# Designing a minibinder against SufBD

The target is a SufBD protein, possibly a single domain of it.

Target sequence: MKENIVTKLTVKDDKYACALADKIIAESQETDEWYDYFDDFASLLNHPKSFVRNRVLYILAANAQWDEENRFDLIITDFLAHITDEKPITARQCIKALTQVGSAKPQYIPEILSCLRSADLSKYKDSMRPLIEKDIAETEKKLTDSNLLRSL

Starting sequence of the 82-residue minibinder: SLKRTLQHILEPIEHMAKEVKGWFREEVRTMAEEFRALAEDGEYKDAAKVLRDIVKLAEGLGVDKYAKLLRDLAEQFEDDTN

Predicted structure:
Amino acid sequence: MKENIVTKLTVKDDKYACALADKIIAESQETDEWYDYFDDFASLLNHPKSFVRNRVLYILAANAQWDEENRFDLIITDFLAHITDEKPITARQCIKALTQVGSAKPQYIPEILSCLRSADLSKYKDSMRPLIEKDIAETEKKLTDSNLLRSL
Amino acid sequence: SLKRTLQHILEPIEHMAKEVKGWFREEVRTMAEEFRALAEDGEYKDAAKVLRDIVKLAEGLGVDKYAKLLRDLAEQFEDDTN
């Protein structure tokens, strides 16, 4: 199951790839067994298919809690670039996933907040821009509240 | 009316969202918001594309009764707005 994970997540059969991503995300909440494949998941961050990008953004976020080696240092810039992903759904998923990343790895909160606050949303349709703005505000609030709770 | 039509489509999508896991639930709800915003703005072609992506997600998640229902609703929406 774990071998050739990049190939399996990118197959044309959406049912298979979605079921596999679901399993990986669920297991990653409970164990570090998928963390060994961090580089493989990261290699898909810029995949041309938005469903693939959606999956690996959440897979990486779920594994942030296991990232004792700070492998996120190598990919955080690429991850944050998806705040303004060409697909609105992927941008919104990235913004929402950043709550889990920041909560697990608070050292990135300043950079996450900086990118959220500076995001250029002008390329999105007028109907979509307020939705992305709402998601940004919600993630900013969650990360700010989480940071305050940690200082107590 | 458009409001009633959208509610008939959005209600099954929310029911599906409640039956899937939290990360997919948020994805389903995010796509539903996108669909509503586009449709209310008169962007029917783009709204239909989002609705078809929701159908693909339902198929991928194996929630077949919702996939079938939403496929039929997408077809009707496309016919009604074309």

The site is mostly helical. It includes the target's nonpolar and aromatic C18, I25, F51, Y58, I89 and M128, acidic D14 and D22, and basic R55, R92, K96 and K134, with K125 and S127 on a loop. All structures and binding effects here are predictions from computed interfaces, not measurements.

Each variant applies one or two swaps to the working design, the best binder up to that point.

## 1. D41A and G60M

The predicted affinity of the D41A and G60M variant rises far above that of the starting design. In binder helix 3, G60 only skims the target, whereas M60 rests against target D14, C18 and F51. A41 loosens the contact that D41 makes with target S127, and binder D53 leaves target F51. Methionine plausibly fills space that glycine leaves empty, although the swaps' contributions cannot be separated. Both enter the working design.

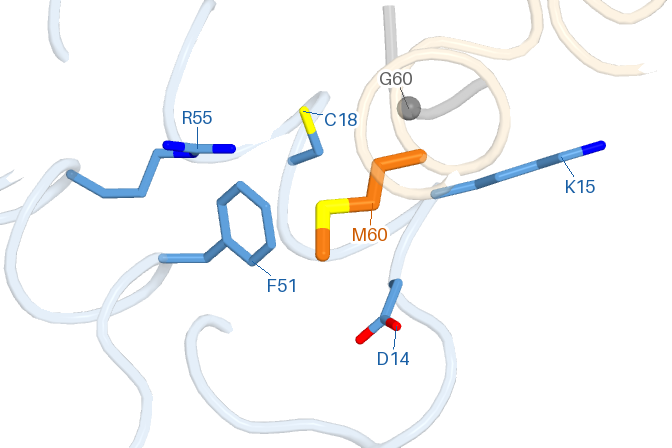
G60M, with the old residue in gray, the new one in orange, and target D14, C18 and F51 among the residues in blue. In every panel, a dashed line is a polar contact in that particular model; the text follows the consensus of the predictions, so the two can differ.

## 2. T30S and A37E

With T30S and A37E, predicted binding appears greatly diminished. In binder helix 2, T30 lies against target I89 and R92, while A37 grazes target S127 and L131. Neither replacement keeps a stable contact, and the binder sits differently. Losing threonine's methyl group or placing a charge near the target's leucine could be responsible. The working design is unchanged.

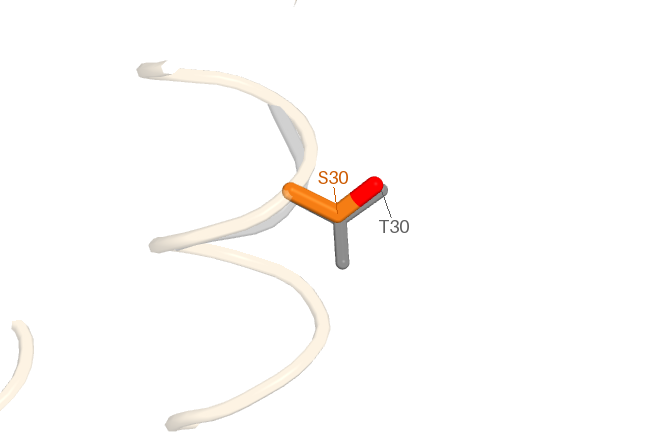
T30S, with the earlier binder overlaid on the variant's pose.

## 3. M60W

If the binder takes on M60W, its engagement is expected to be severely impaired. M60 fits against target D14, C18 and F51, but the tryptophan variant cannot be placed reliably. A rigid double ring may be too bulky for a space that accepts flexible methionine. M60 stays.

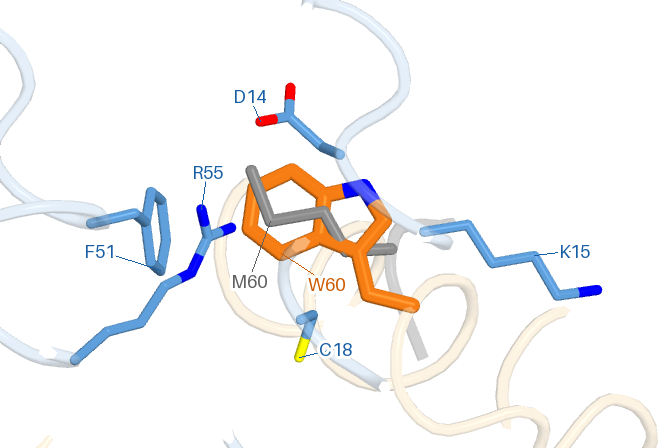
M60W beside target D14, C18 and F51.

## 4. E26L and A37V

After E26L and A37V, the binder is predicted to hold the target more loosely than the working design does. In binder helix 2, L26 still touches target K96 but cannot form the salt bridge that E26 makes. V37 settles more fully against target S127 and L131 than alanine does. The lost charge pairing may outweigh the added packing, though neither swap is tested alone. Both are dropped.

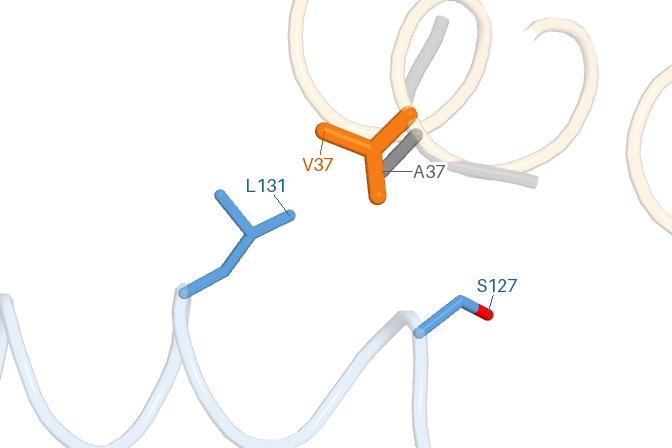
A37V beside target S127 and L131.

## 5. E27A and E33R

The computed affinity of the E27A and E33R variant sinks far below the working design's. In binder helix 2, E27 hydrogen-bonds to target N54 and pairs with target R55, while E33 forms salt bridges with target R92 and K134. These contacts vanish and the binder shifts. Alanine cannot supply the polar bonds, and arginine probably meets repulsion from the basic patch. Both glutamates stay.

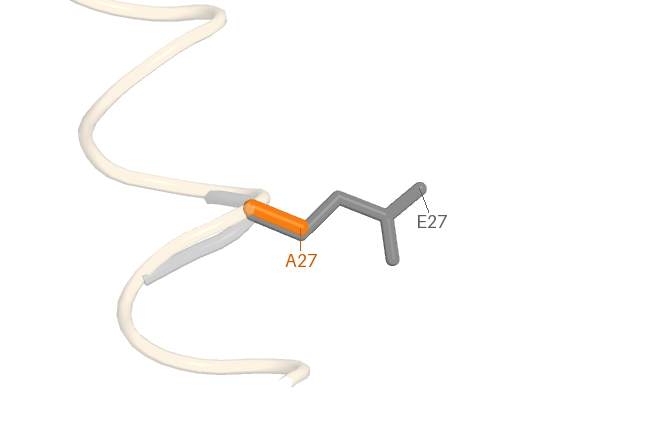
E27A, with the earlier binder superimposed on the variant's pose.

## 6. E43Q

In the presence of E43Q, modelled binding appears sharply reduced. E43, on a binder loop, forms a salt bridge with target K125, and with glutamine no dependable arrangement emerges. The side chains are similar in size, which suggests that the negative charge is what matters. E43 is retained.

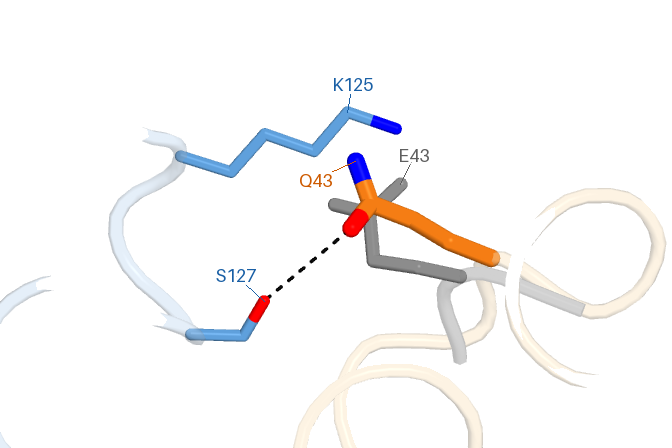
E43Q near target K125 and S127.

## 7. W23Q

If the binder adopts W23Q, its predicted engagement is badly impaired. W23, in binder helix 2, lies against target I25, R55 and Y58, whereas the glutamine variant's placement is uncertain. A smaller polar side chain probably cannot replace that broad aromatic surface. W23 stays.

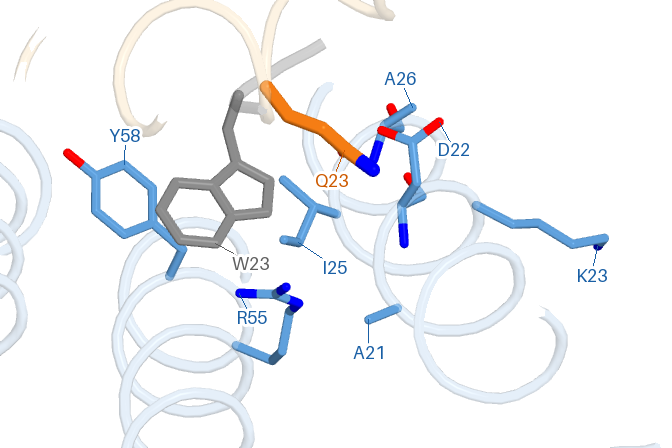
W23Q overlaid on the earlier design's pose, near target I25, R55 and Y58.

## 8. E27W

After E27W, the binder's modelled grip is looser than the working design's. Tryptophan trades the hydrogen bond to target N54 and salt bridge to target R55 for packing against target F51, N54, I89 and Q93. Binder T30 and E34 gain polar bonds to target R92, but binder M31 loses target F51. The new contacts apparently do not repay what the large ring displaces, and the swap is dropped.

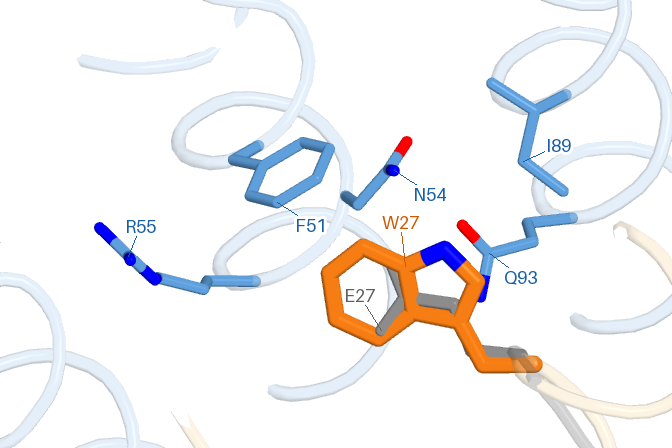
E27W among target F51, N54, R55, I89 and Q93.

## 9. E33L and L57H

The expected affinity of the E33L and L57H variant falls far below the working design's. Leucine removes the charge that pairs with target R92 and K134, while histidine puts a polar ring where L57, in binder helix 3, meets target F51. Either change could explain why the complex has no trustworthy model. Neither is kept.

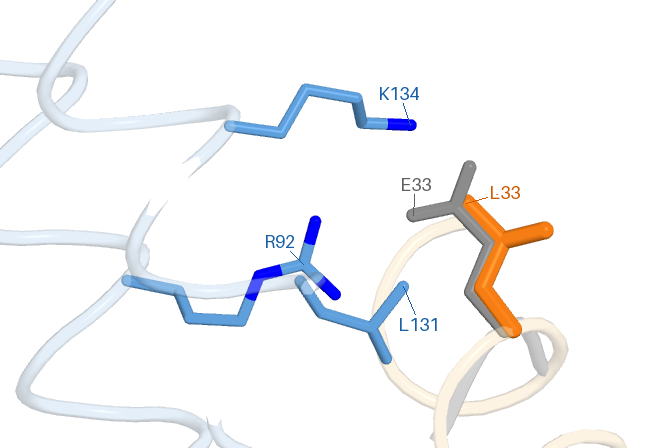
E33L overlaid on the earlier design's pose, near target R92, L131 and K134.

## 10. D64L

With D64L, computed binding appears much weaker. D64, in binder helix 4, only brushes target K15, and leucine makes no lasting contact. Attraction to that lysine may contribute, but the contacts do not explain so large a loss. D64 stays.

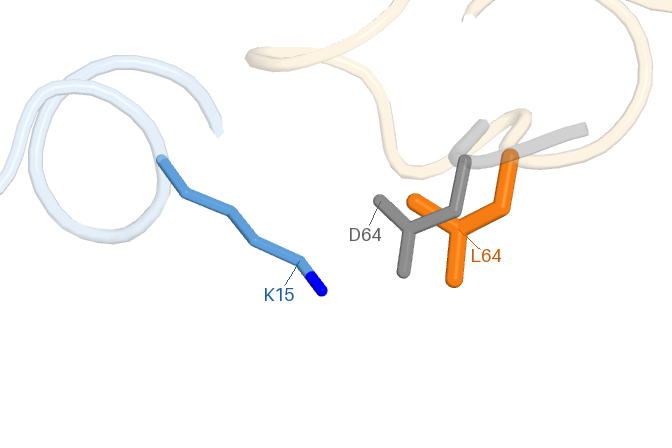
D64L near target K15.

## 11. M60E

If the binder takes on M60E, its engagement is predicted to suffer greatly. Methionine's fit against target D14, C18 and F51 gives way to an uncertain placement. A carboxylate probably suits neither the nonpolar surface nor the neighboring aspartate. The working design keeps M60.

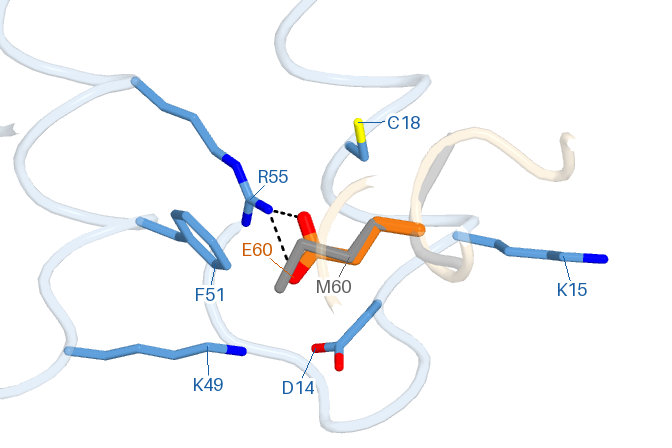
M60E beside target D14, K15, C18 and F51.

## 12. W23D and F24R

After W23D and F24R, the binder is expected to hold on far more loosely than the working design does. Beforehand, binder W23 covers target I25, R55 and Y58, and its helix 2 neighbor F24 meets target C18, D22 and R55. With both rings gone, neither position keeps a stable contact and the binder moves, plausibly through lost packing. The pair is dropped.

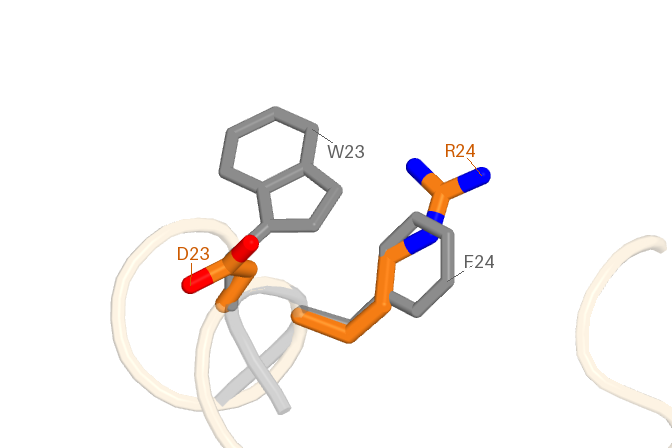
W23D and F24R, with the earlier binder overlaid on the variant's pose.

## 13. F24R

The F24R variant's predicted affinity rises above the working design's. Arginine stays against target D22 and adds a salt bridge to it, while the backbone of binder T30 gains a hydrogen bond to target R92. These gains seem to outweigh the nearby like charge of target R55, the loss of binder E27's bonds to target N54 and R55, and binder M31's departure from target F51. The result also points to W23D as the damaging swap in variant 12. F24R joins the working design.

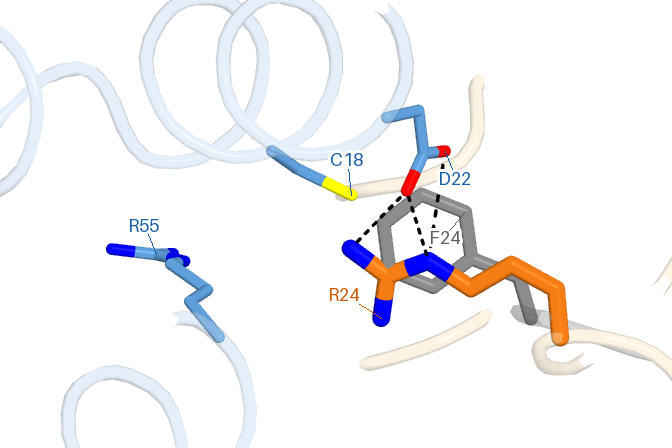
F24R beside target C18, D22 and R55.

## 14. E26I and A37L

In the presence of E26I and A37L, predicted binding appears greatly diminished. Isoleucine cannot keep E26's salt bridge to target K96, and leucine adds bulk where A37 lightly touches target S127, M128 and L131. The variant cannot be positioned with confidence, so lost charge and crowding both remain possible causes. Neither swap is kept.

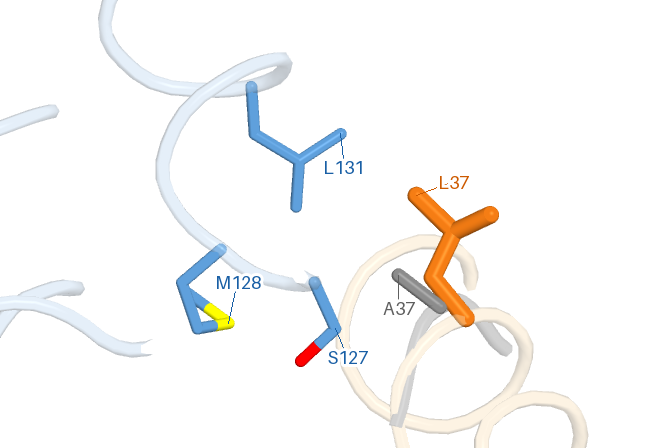
A37L beside target S127, M128 and L131.

## 15. W23L

If the binder adopts W23L, its engagement is expected to be severely impaired. Tryptophan spans target I25 and Y58, whereas leucine reaches only the tyrosine. A new hydrogen bond from binder T30 to target K96 does not compensate. Nonpolar character alone seems insufficient without the ring's breadth, and W23 stays.

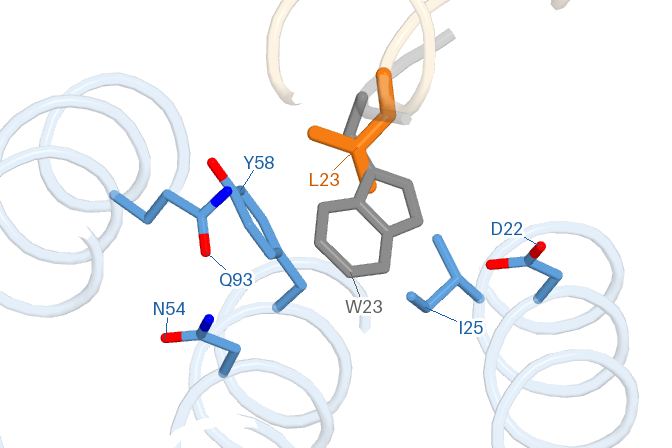
W23L near target D22, I25 and Y58.

## 16. E27W and E34Y

After E27W and E34Y, the binder's computed hold is far looser than the working design's. Binder E27 now only grazes target F51, N54, I89 and Q93, and binder E34 rests on target M128. The enlarged side chains yield no reliable complex, perhaps because they crowd helix 2's binding face. E27W is unfavorable in variant 8, but E34Y's share is unknown. Both are dropped.

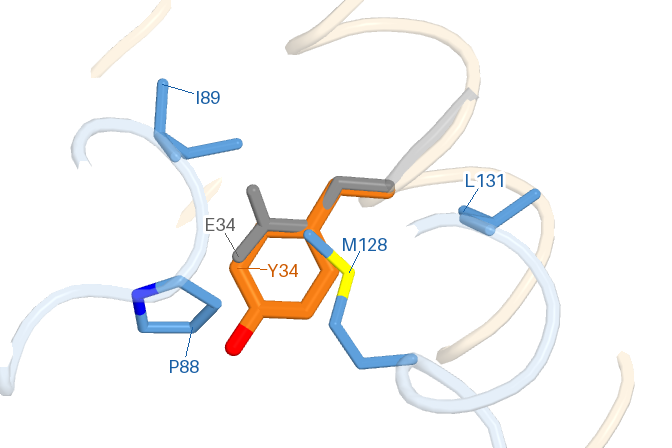
E34Y among target P88, I89, M128 and L131.

## 17. W23K and E26A

The modelled affinity of the W23K and E26A variant sinks far below the working design's. The binder loses its packing against target I25 and Y58 and its salt bridge to target K96, and it sits differently. This fits the other losses of W23, though E26A may also contribute. The working design is unchanged.

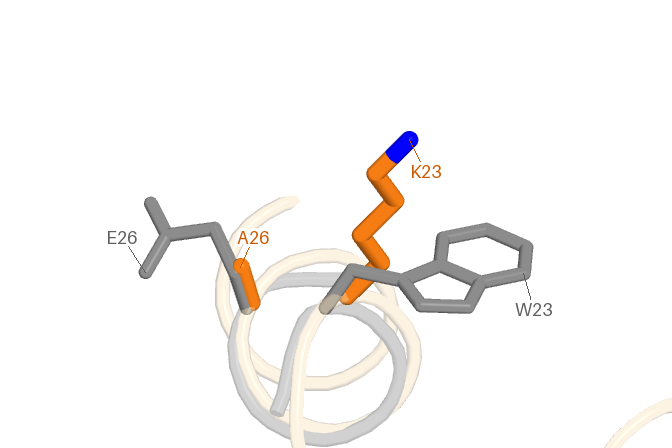
W23K and E26A, with the earlier binder superimposed on the variant's pose.

## 18. D53Y

With D53Y, predicted binding appears diminished. D53, in binder helix 3, forms a salt bridge with target K87. Tyrosine instead lies against target F51 and I89 and hydrogen-bonds to target N54. The charge pair may be worth more than the added surface, and D53 stays.

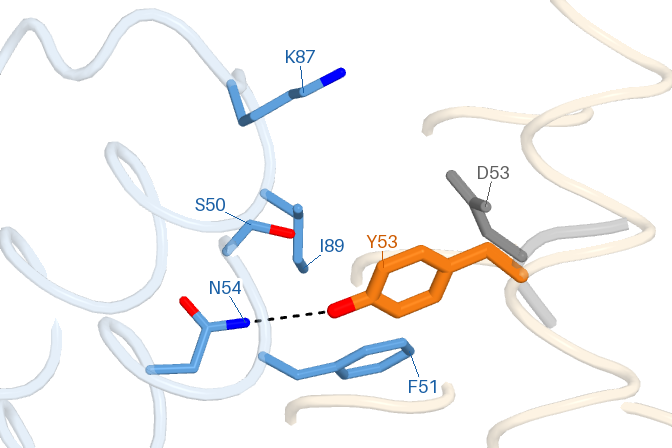
D53Y among target F51, N54, K87 and I89.

## 19. E34N

If the binder takes on E34N, its engagement is predicted to be enhanced. Asparagine keeps this helix 2 position against target M128 and adds a hydrogen bond to target R92, which loses its bond to the backbone of binder T30. The shorter, neutral amide may fit better beside that arginine. E34N is carried forward.

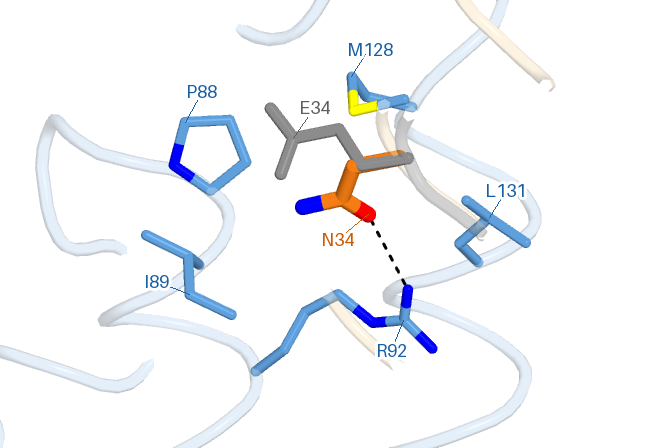
E34N beside target I89, R92 and M128.

## The resulting design

The best design carries F24R, E34N, D41A and G60M. It is predicted to bind far better than the start, and its interface is modelled with confidence.

Final sequence: SLKRTLQHILEPIEHMAKEVKGWRREEVRTMAENFRALAEAGEYKDAAKVLRDIVKLAEMLGVDKYAKLLRDLAEQFEDDTN

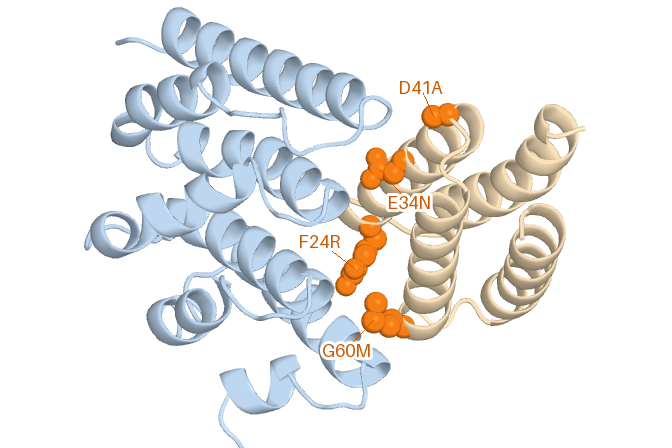
The final complex, with the target in pale blue, the binder in pale orange, and side chains that differ from the start as orange spheres.

## What this target wants from a binder

The predictions favor well-fitted nonpolar anchors on binder helices 2 and 3: a broad tryptophan at 23 against target I25 and Y58, and a flexible methionine at 60 against target C18 and F51. Binder T30 and M31 cover target I89, while binder L38 meets target M128.

Around these, they favor complementary polar groups. Binder R24 pairs with target D22, binder E33 with target R92 and K134, and binder E43 with target K125. Binder E26 pairs with target K96, although it and E33 are only changed alongside other swaps. A compact amide suits binder position 34, and aspartate is preferred to the alternatives tried at 53 and 64.

The predictions argue against shrinking binder W23, placing a bulky ring or an acid at 60, and trading salt bridges for aromatic packing at 27 or 53.